# A minibinder against a biotin-dependent enzyme from Bacillota

The binder covers two patches of its target, a biotin-dependent enzyme from Bacillota, possibly just one domain of it. One is a hydrophobic sheet face with an exposed edge strand; the other is rich in methionine and proline.

Target sequence: MKYIVTINNQNYEVEVEKGQASVVKTTETAAPSVPPAPVAVQAAPAPAPAQLAAVNGTPAAGTPVPAPMPGTVISIKAQTGQKVQQGEVLVILEAMKMENEITAPVQGVVAQIIAVKGSSVSTGDVLVVIQ

Starting binder, 82 residues: SPAARARLKLMIDEPMGMVFYNINQGKLKKAEKAADLLDDVAAETRDKYEKRMVLILKALSQLAVREAKKNPGGNYSWHFAQ

Modelled complex:
Amino acid sequence: MKYIVTINNQNYEVEVEKGQASVVKTTETAAPSVPPAPVAVQAAPAPAPAQLAAVNGTPAAGTPVPAPMPGTVISIKAQTGQKVQQGEVLVILEAMKMENEITAPVQGVVAQIIAVKGSSVSTGDVLVVIQ
Amino acid sequence: SPAARARLKLMIDEPMGMVFYNINQGKLKKAEKAADLLDDVAAETRDKYEKRMVLILKALSQLAVREAKKNPGGNYSWHFAQ
Repeated sequence: MKYIVTINNQNYEVEVEKGQASVVKTTETAAPSVPPAPVAVQAAPAPAPAQLAAVNGTPAAGTPVPAPMPGTVISIKAQTGQKVQQGEVLVILEAMKMENEITAPVQGVVAQIIAVKGSSVSTGDVLVVIQ
Repeated sequence: SPAARARLKLMIDEPMGMVFYNINQGKLKKAEKAADLLDDVAAETRDKYEKRMVLILKALSQLAVREAKKNPGGNYSWHFAQ
């Protein structure tokens, strides 16, 4: 298993190999165009022409609000058509006995609510779309 | 085993996600509490080397919180690579 943690200009690589765990510190300042890499690494490449089936529809055009961590949707504060400000709470996720308020990254109007109360989500799953 | 590895990954990803999300929201107290939850993951981890990895991730999470107190506009992220 290998994890990479970025703290300012330093990358820390943490890996378990047979018989050891290690940290490798690297500084990477190669001019990457840094899209919000982030947790966003698992930006859900939401592809499928698929299923307009109910529960987890394809995200509408607009700004997707992804789950930043795995967890259970315990409350949906947003409503379709609602005006929201940046920082306004949209969804509450429970992870490891802690509630985490998932907020709007931009102001706009809630175009779609994909999250379902009581369901489990993975990192990157789109919860809400804001236009 | 693949199932045990997938479970450990889930147990790590929850608190790691909470730490860095809350850092980027400016909620440093909550990020600090989330970093402490990695102790619970380590306590449930029986393999010596996996437990060590979890504790290293906790230490890095705590470092990220401390650095974010000094430099709130800095770059704080993580990801599972393999």

The binder's first two helices cover target Pro68 to Pro70 and Ala95 to Thr103. Its third helix lies across the sheet, and its C-terminal strand pairs with the edge, from target Lys2 to Asn8.

All structures and outcomes here are model predictions, and experiments might show different binding effects. Each step makes substitutions in the binder and is compared with the parent sequence, the best design so far.

## Phenylalanine in place of Tyr76

Tyr76, on the binder's strand, packs against target Ile7 and Asn8 and hydrogen-bonds to the latter. The variant ranks level with the parent sequence, which stays. Phenylalanine keeps the packing without the bond, suggesting that the hydroxyl is dispensable.

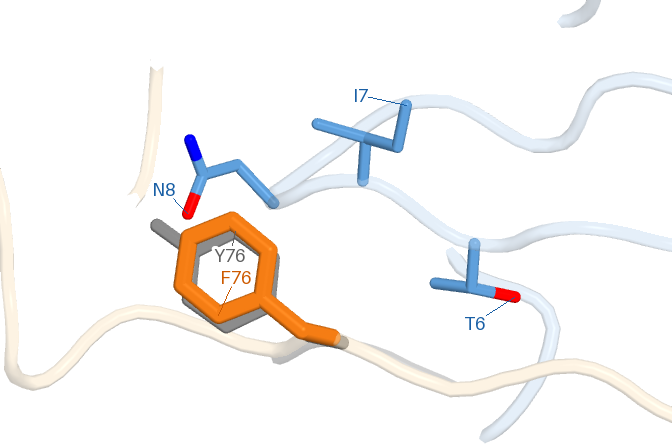
Phenylalanine (orange) in place of Tyr76 (gray), beside target Thr6, Ile7 and Asn8 (blue). Only one of the repeated predictions is pictured each time, with dashes for its possible hydrogen bonds; a bond that most other predictions lack is treated as absent in the text.

## Leucine in place of Ala34, serine of Gly74, threonine of Asn75, glutamine of Ala81

Ala34 has no steady contact and Gly74 only grazes target Asn8, while Asn75 and Ala81 make backbone hydrogen bonds to target Asn8 and Lys2. This set scores far below the parent sequence and is dropped. No reliable pose emerges; altering the loop that leads into the strand may disturb the pairing, but no substitution is isolated.

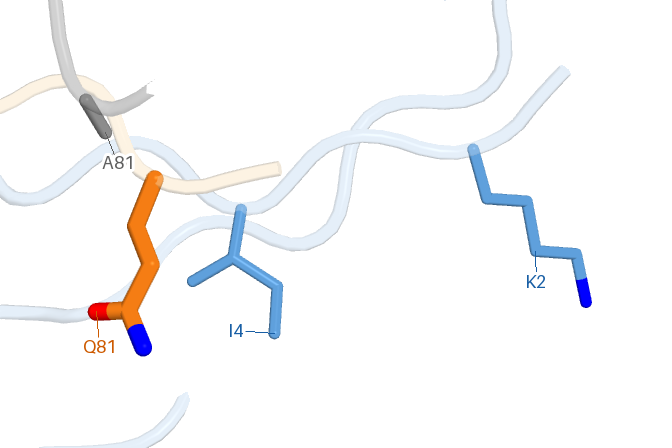
Glutamine in place of Ala81, with target Lys2 and Ile4.

## Glutamate in place of Leu57, valine of Ala64

On the third helix, Leu57 rests against target Tyr3 and Val14, and Ala64 against target Ile7. The pair ranks far worse and is discarded. The binder has no well-defined placement, perhaps because a carboxylate is costly to bury on this hydrophobic face, or because valine crowds it.

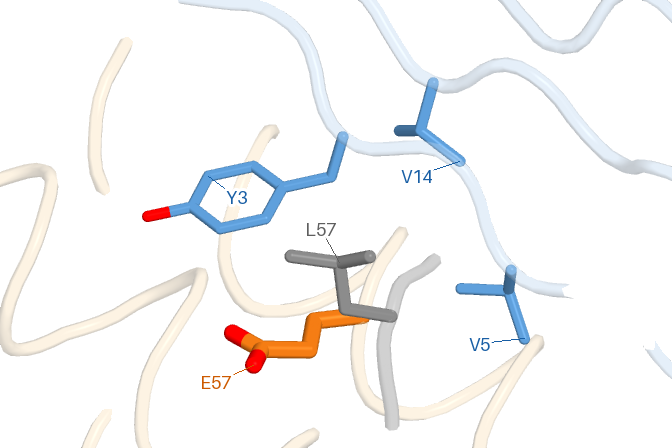
Glutamate in place of Leu57, overlaid on the parent pose, with target Tyr3, Val5 and Val14.

## Aspartate in place of Glu14, tyrosine of Met53

Glu14 touches target Pro70 and Met96; Met53 nestles among target Met1, Tyr3, Val14 and Val16. Scoring far below the parent sequence, the variant is set aside. Its docking is uncertain. A rigid ring may not fit where flexible methionine does, though the shorter acid could also be responsible.

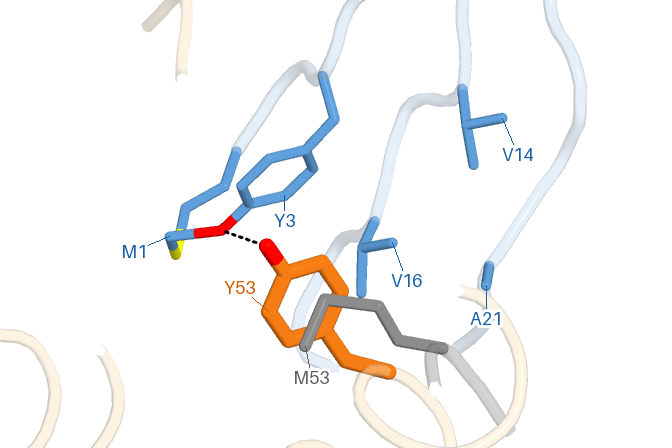
Tyrosine in place of Met53, among target Met1, Tyr3, Val14, Val16 and Ala21.

## Alanine in place of Ile12, glutamine of Lys33

Ile12 leans on target Tyr3, and Lys33 just brushes target Met98. Again the design ranks far worse and is not kept. With no dependable pose to inspect, lost hydrophobic cover over target Tyr3 is only a plausible explanation.

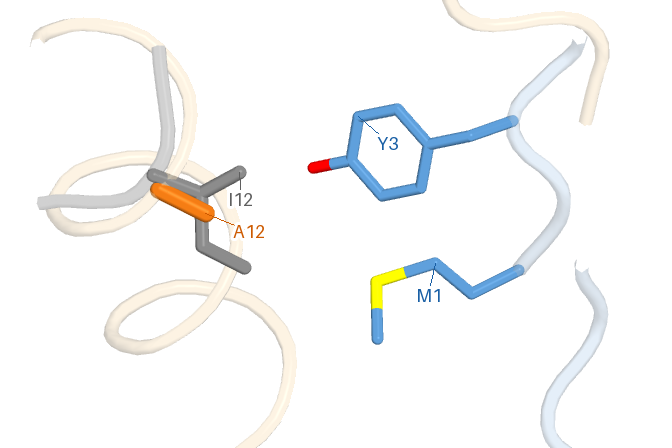
Alanine in place of Ile12, near target Met1 and Tyr3.

## Phenylalanine in place of Leu8

Leu8, in the first helix, contacts target Met1. This substitution ranks better, and the variant becomes the parent sequence. Phenylalanine has the same partner, but its broad ring probably offers the methionine more surface.

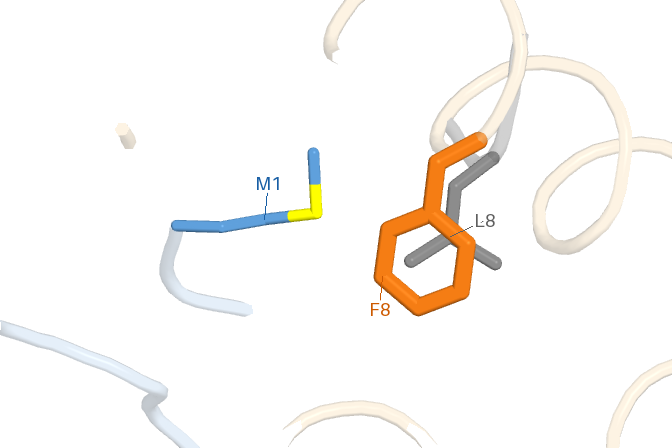
Phenylalanine in place of Leu8, against target Met1.

## Glutamine in place of Glu14, tyrosine of Phe80

Glu14 lies against target Pro70 and Met96, and Phe80 against target Met1 and Tyr3. Together the substitutions score far above the parent sequence, and both are carried forward. Gln14 adds packing on target Ala95 and a hydrogen bond to the backbone of target Pro70, while Tyr80 keeps the old contacts. An amide can donate to a backbone carbonyl, as a carboxylate cannot, which may explain the gain, although neither change is tested alone.

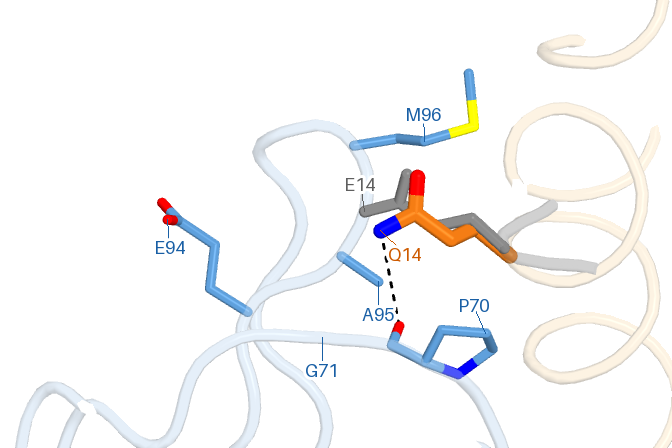
Glutamine in place of Glu14, with target Pro70, Gly71, Glu94, Ala95 and Met96.

## Aspartate in place of Glu67, proline of Tyr80

Glu67 packs against target Ile7, while Tyr80 covers target Met1 and Tyr3. The result ranks worse, so the parent sequence stands. Asp67 gains a hydrogen bond to target Asn8 as binder Asn71 loses one. Pro80 gives up target Met1, and binder Gln82 loses its backbone bond to target Lys2, suggesting that proline frays the strand pairing.

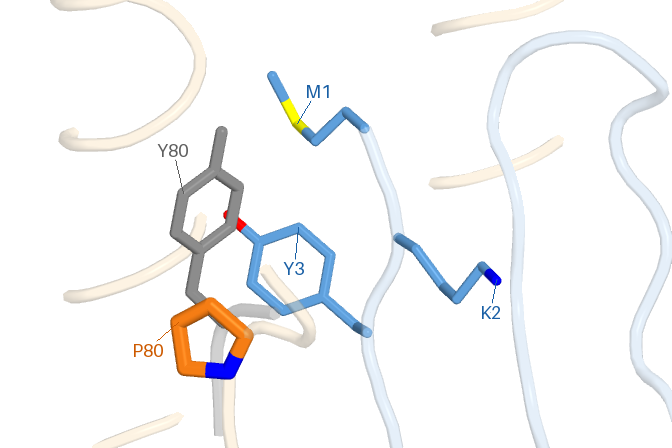
Proline in place of Tyr80, beside target Met1, Lys2 and Tyr3.

## Arginine in place of Ala64, valine of Asn71

Ala64 sits against target Ile7, and Asn71 hydrogen-bonds to target Asn8. This pair falls far below the parent sequence and is rejected. Arg64 bonds to target Gln10 and Tyr12, Val71 has no steady partner, and the pose shifts, costing the first helix contacts with target Met1 and Tyr3. Arginine may simply need too much room.

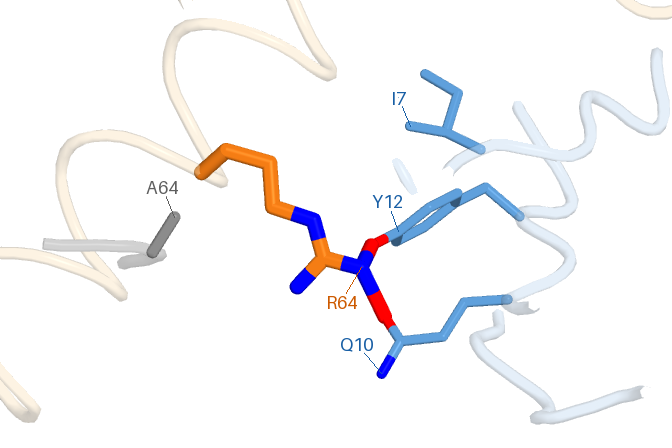
Arginine in place of Ala64, with target Ile7, Gln10 and Tyr12.

## Tyrosine in place of Gln25

Gln25 hydrogen-bonds to target Thr103. This one substitution ranks far worse and is abandoned. Tyrosine hardly reaches target Thr103 and Pro105, and neighboring binder residues lose contacts with target Met69, Met98 and Asn100. The amide appears to anchor this end of the first helix.

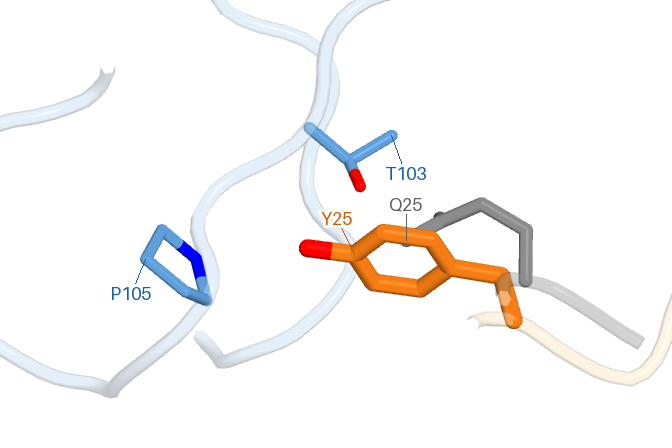
Tyrosine in place of Gln25, near target Thr103 and Pro105.

## Lysine in place of Leu63

Leu63 touches target Ile7 from the third helix. The ranking is essentially unchanged, and so is the parent sequence. Lysine packs on target Ile7 and Tyr12, presumably through its aliphatic stem, with its charge left in solvent.

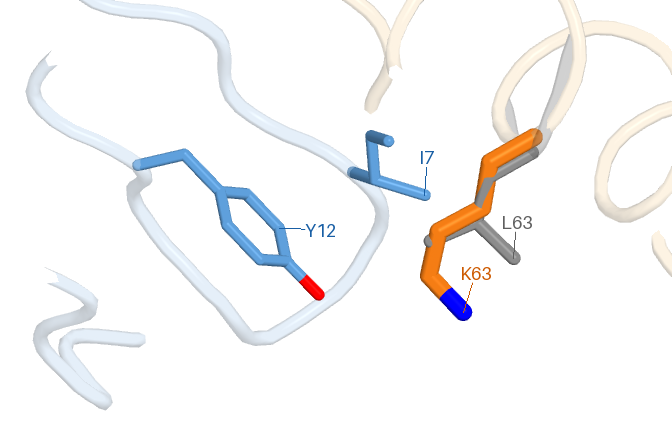
Lysine in place of Leu63, beside target Ile7 and Tyr12.

## Leucine in place of Met11, valine of Pro15, tyrosine of Leu63, asparagine of Gln82

Met11 has no steady contact, Pro15 touches target Met96, Leu63 touches target Ile7, and Gln82 bonds through its backbone to target Lys2. The combination ranks better, and all four enter the parent sequence. Binder Leu11, Val15 and Val41 now surround target Met96, Tyr63 spans target Ile7 and Tyr12, and Asn82 keeps the backbone bond. Fuller burial of the methionine may help, but the credit cannot be divided.

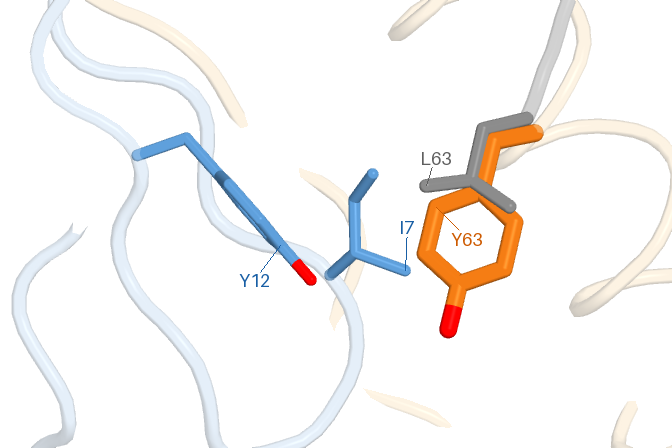
Tyrosine in place of Leu63, with target Ile7 and Tyr12.

## Leucine in place of Ser77

Ser77 pairs with target Thr6, backbone to backbone. The variant scores on a par with the parent sequence and is not adopted. Leucine preserves that bond, so the side chain seems to matter little.

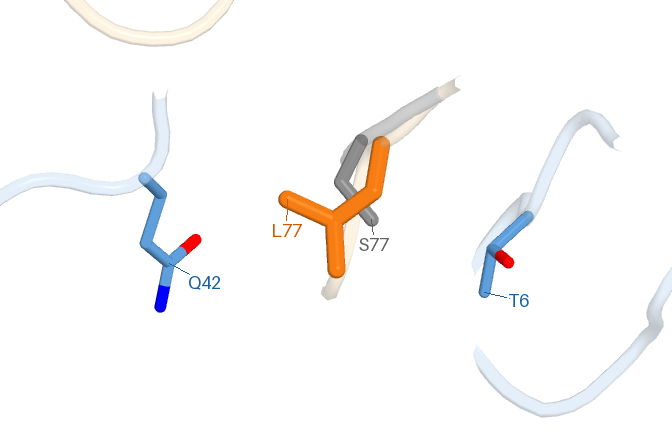
Leucine in place of Ser77, with target Thr6 and Gln42.

## Lysine in place of Leu10, glutamate of Gln14, phenylalanine of Met18, isoleucine of Val41

Leu10 and Gln14 meet target Pro70, Val41 meets target Met96, and Met18 lies among target Met69, Ala95, Met98 and Asn100. The set ranks far worse and goes no further. Lys10 and Ile41 have no steady contacts, Phe18 trades target Ala95 for Met96, and Glu14 bonds to the backbone of target Met96 instead of Pro70. That fits a preference for glutamine at 14 without proving it.

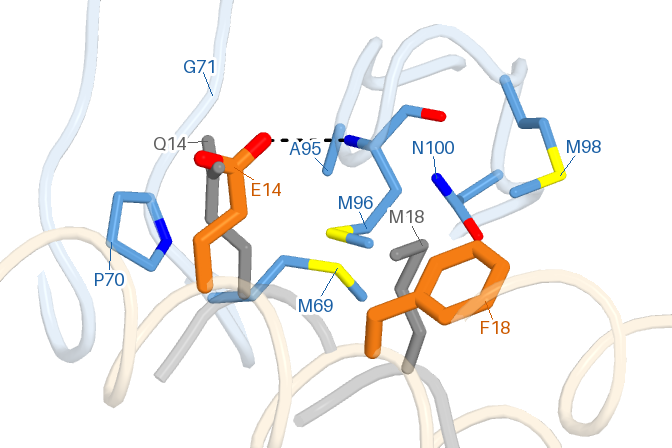
Phenylalanine in place of Met18 and glutamate in place of Gln14, among target Met69, Pro70, Ala95, Met96 and Met98.

## Leucine in place of Ile12 and of Met18, phenylalanine of Tyr21, isoleucine of Met53

Ile12 and Met53 cover target Tyr3, Met18 sits between target Met69 and Met98, and Tyr21 hydrogen-bonds to the backbone of target Glu101 and Thr103. The variant scores far below the parent sequence, which is retained. Both leucines still pack, but Phe21 lacks the hydrogen bonds and Ile53 misses target Val14. The hydroxyl and methionine's reach are both plausible losses.

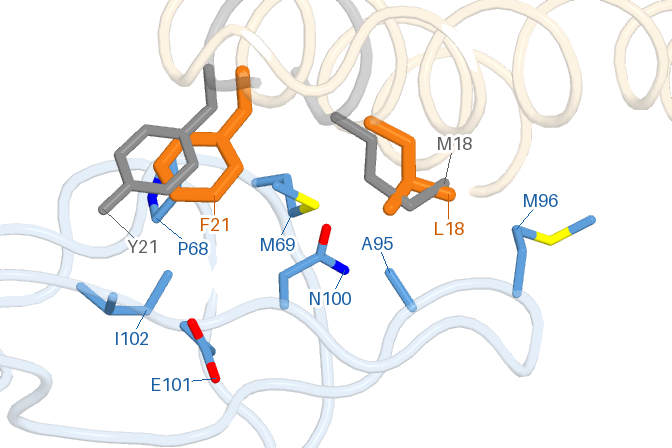
Phenylalanine in place of Tyr21 and leucine in place of Met18, with target Pro68, Met69, Asn100, Glu101 and Ile102.

## Leucine in place of Phe8 and of Met18

Phe8 contacts target Met1, and Met18 fills the space by target Met69 and Met98. The pair ranks worse and is left behind. All their contacts survive, and Leu18 adds target Met96, so contacts do not explain the drop. Undoing the earlier gain at position 8 could suffice.

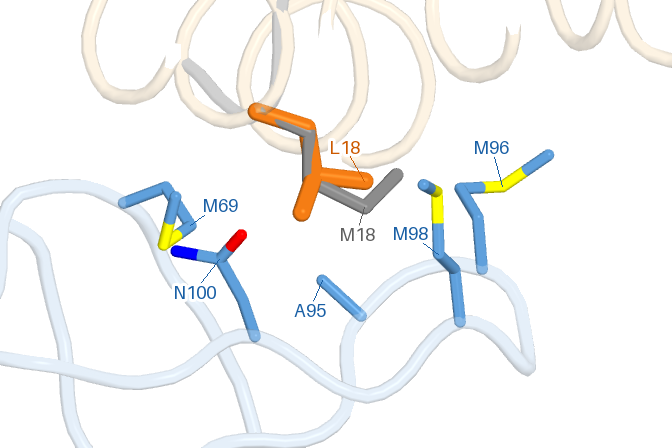
Leucine in place of Met18, among target Met69, Ala95, Met96, Met98 and Asn100.

## Isoleucine in place of Arg5, glutamate of Tyr21, glycine of Ala34, phenylalanine of Tyr76

Arg5 touches target Met1, Ala34 target Met98, and Tyr76 target Ile7 and Asn8; Tyr21 packs on target Pro68, Met69 and Ile102. This design ranks far worse and is not taken up. No trustworthy pose remains. Phe76 was neutral alone, so suspicion falls on the others, especially a charge replacing the ring at 21 and a helix-weakening glycine.

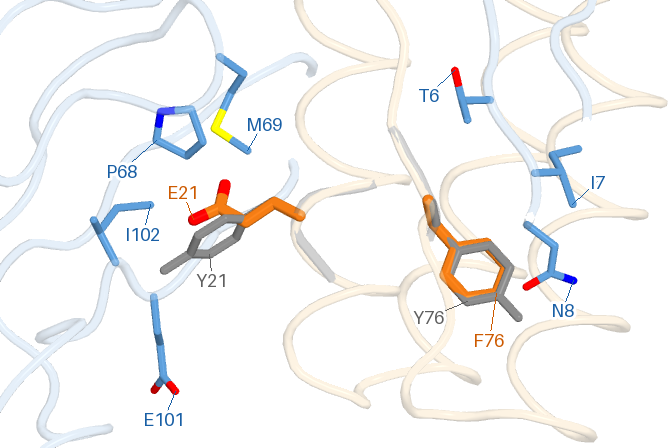
Glutamate in place of Tyr21 and phenylalanine in place of Tyr76, overlaid on the parent pose, with target Ile7, Asn8, Pro68, Met69 and Ile102.

## Methionine in place of Arg5, isoleucine of Phe20 and of Tyr80, aspartate of Ala81

Arg5 and Tyr80 contact target Met1, Phe20 contacts target Val5, and Ala81 pairs with target Lys2. The variant scores below the parent sequence and is not kept. Asp81 holds the pairing, but Ile20 loses its partner, Met5 only skims target Met1, and binder Phe8, Met53 and Ile80 all leave that residue. Thinner hydrophobic cover is the likely cost.

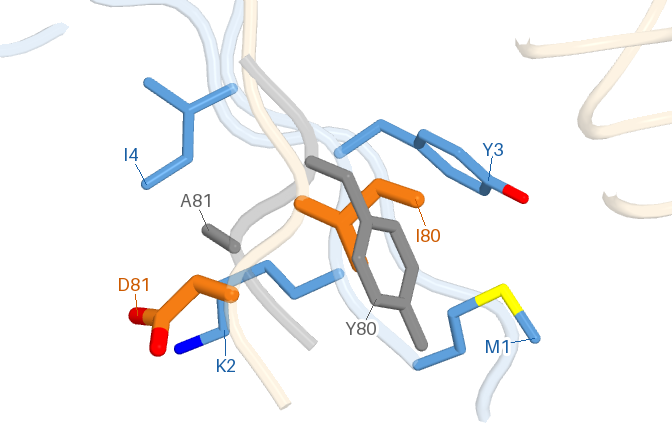
Aspartate in place of Ala81 and isoleucine in place of Tyr80, along target Met1, Lys2, Tyr3 and Ile4.

## The resulting design

The best design carries Phe8, Leu11, Gln14, Val15, Tyr63, Tyr80 and Asn82. It ranks far better than the start, with a confidently predicted interface.

Final sequence: SPAARARFKLLIDQVMGMVFYNINQGKLKKAEKAADLLDDVAAETRDKYEKRMVLILKALSQYAVREAKKNPGGNYSWHYAN

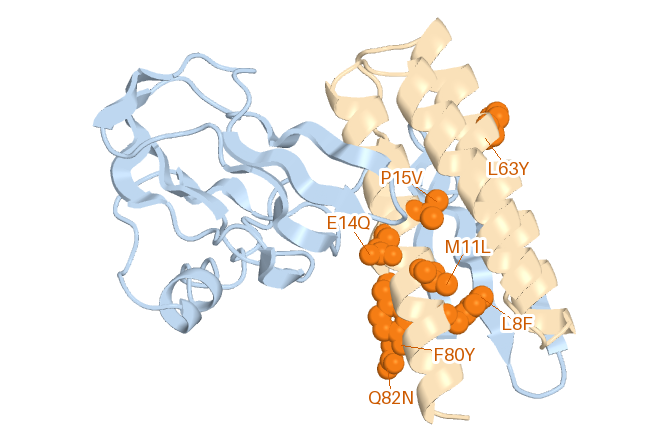
The final complex, target pale blue and binder pale orange, with side chains that differ from the start as orange spheres.

## What this target wants

On the sheet, the predictions favor hydrophobic cover for target Met1, Tyr3, Val5 and Val14: aromatics at binder positions 8, 20 and 80, with Ile12, Met53 and Leu57. Position 64 seems to need a small side chain. Along the edge strand they favor intact backbone pairing, with some side-chain freedom at binder 76 and 77.

On the other patch, they favor nonpolar binder residues at 11, 15, 18 and 41 around the target's methionines, flanked by hydrogen bonds from binder Gln14, Tyr21 and Gln25. Only Phe8 and Gln25 are supported by single substitutions; the other preferences are inferred from combinations. The predictions argue against tyrosine at 25 and, less directly, against proline at 80, bulk at 64, and acids at 21 or 57.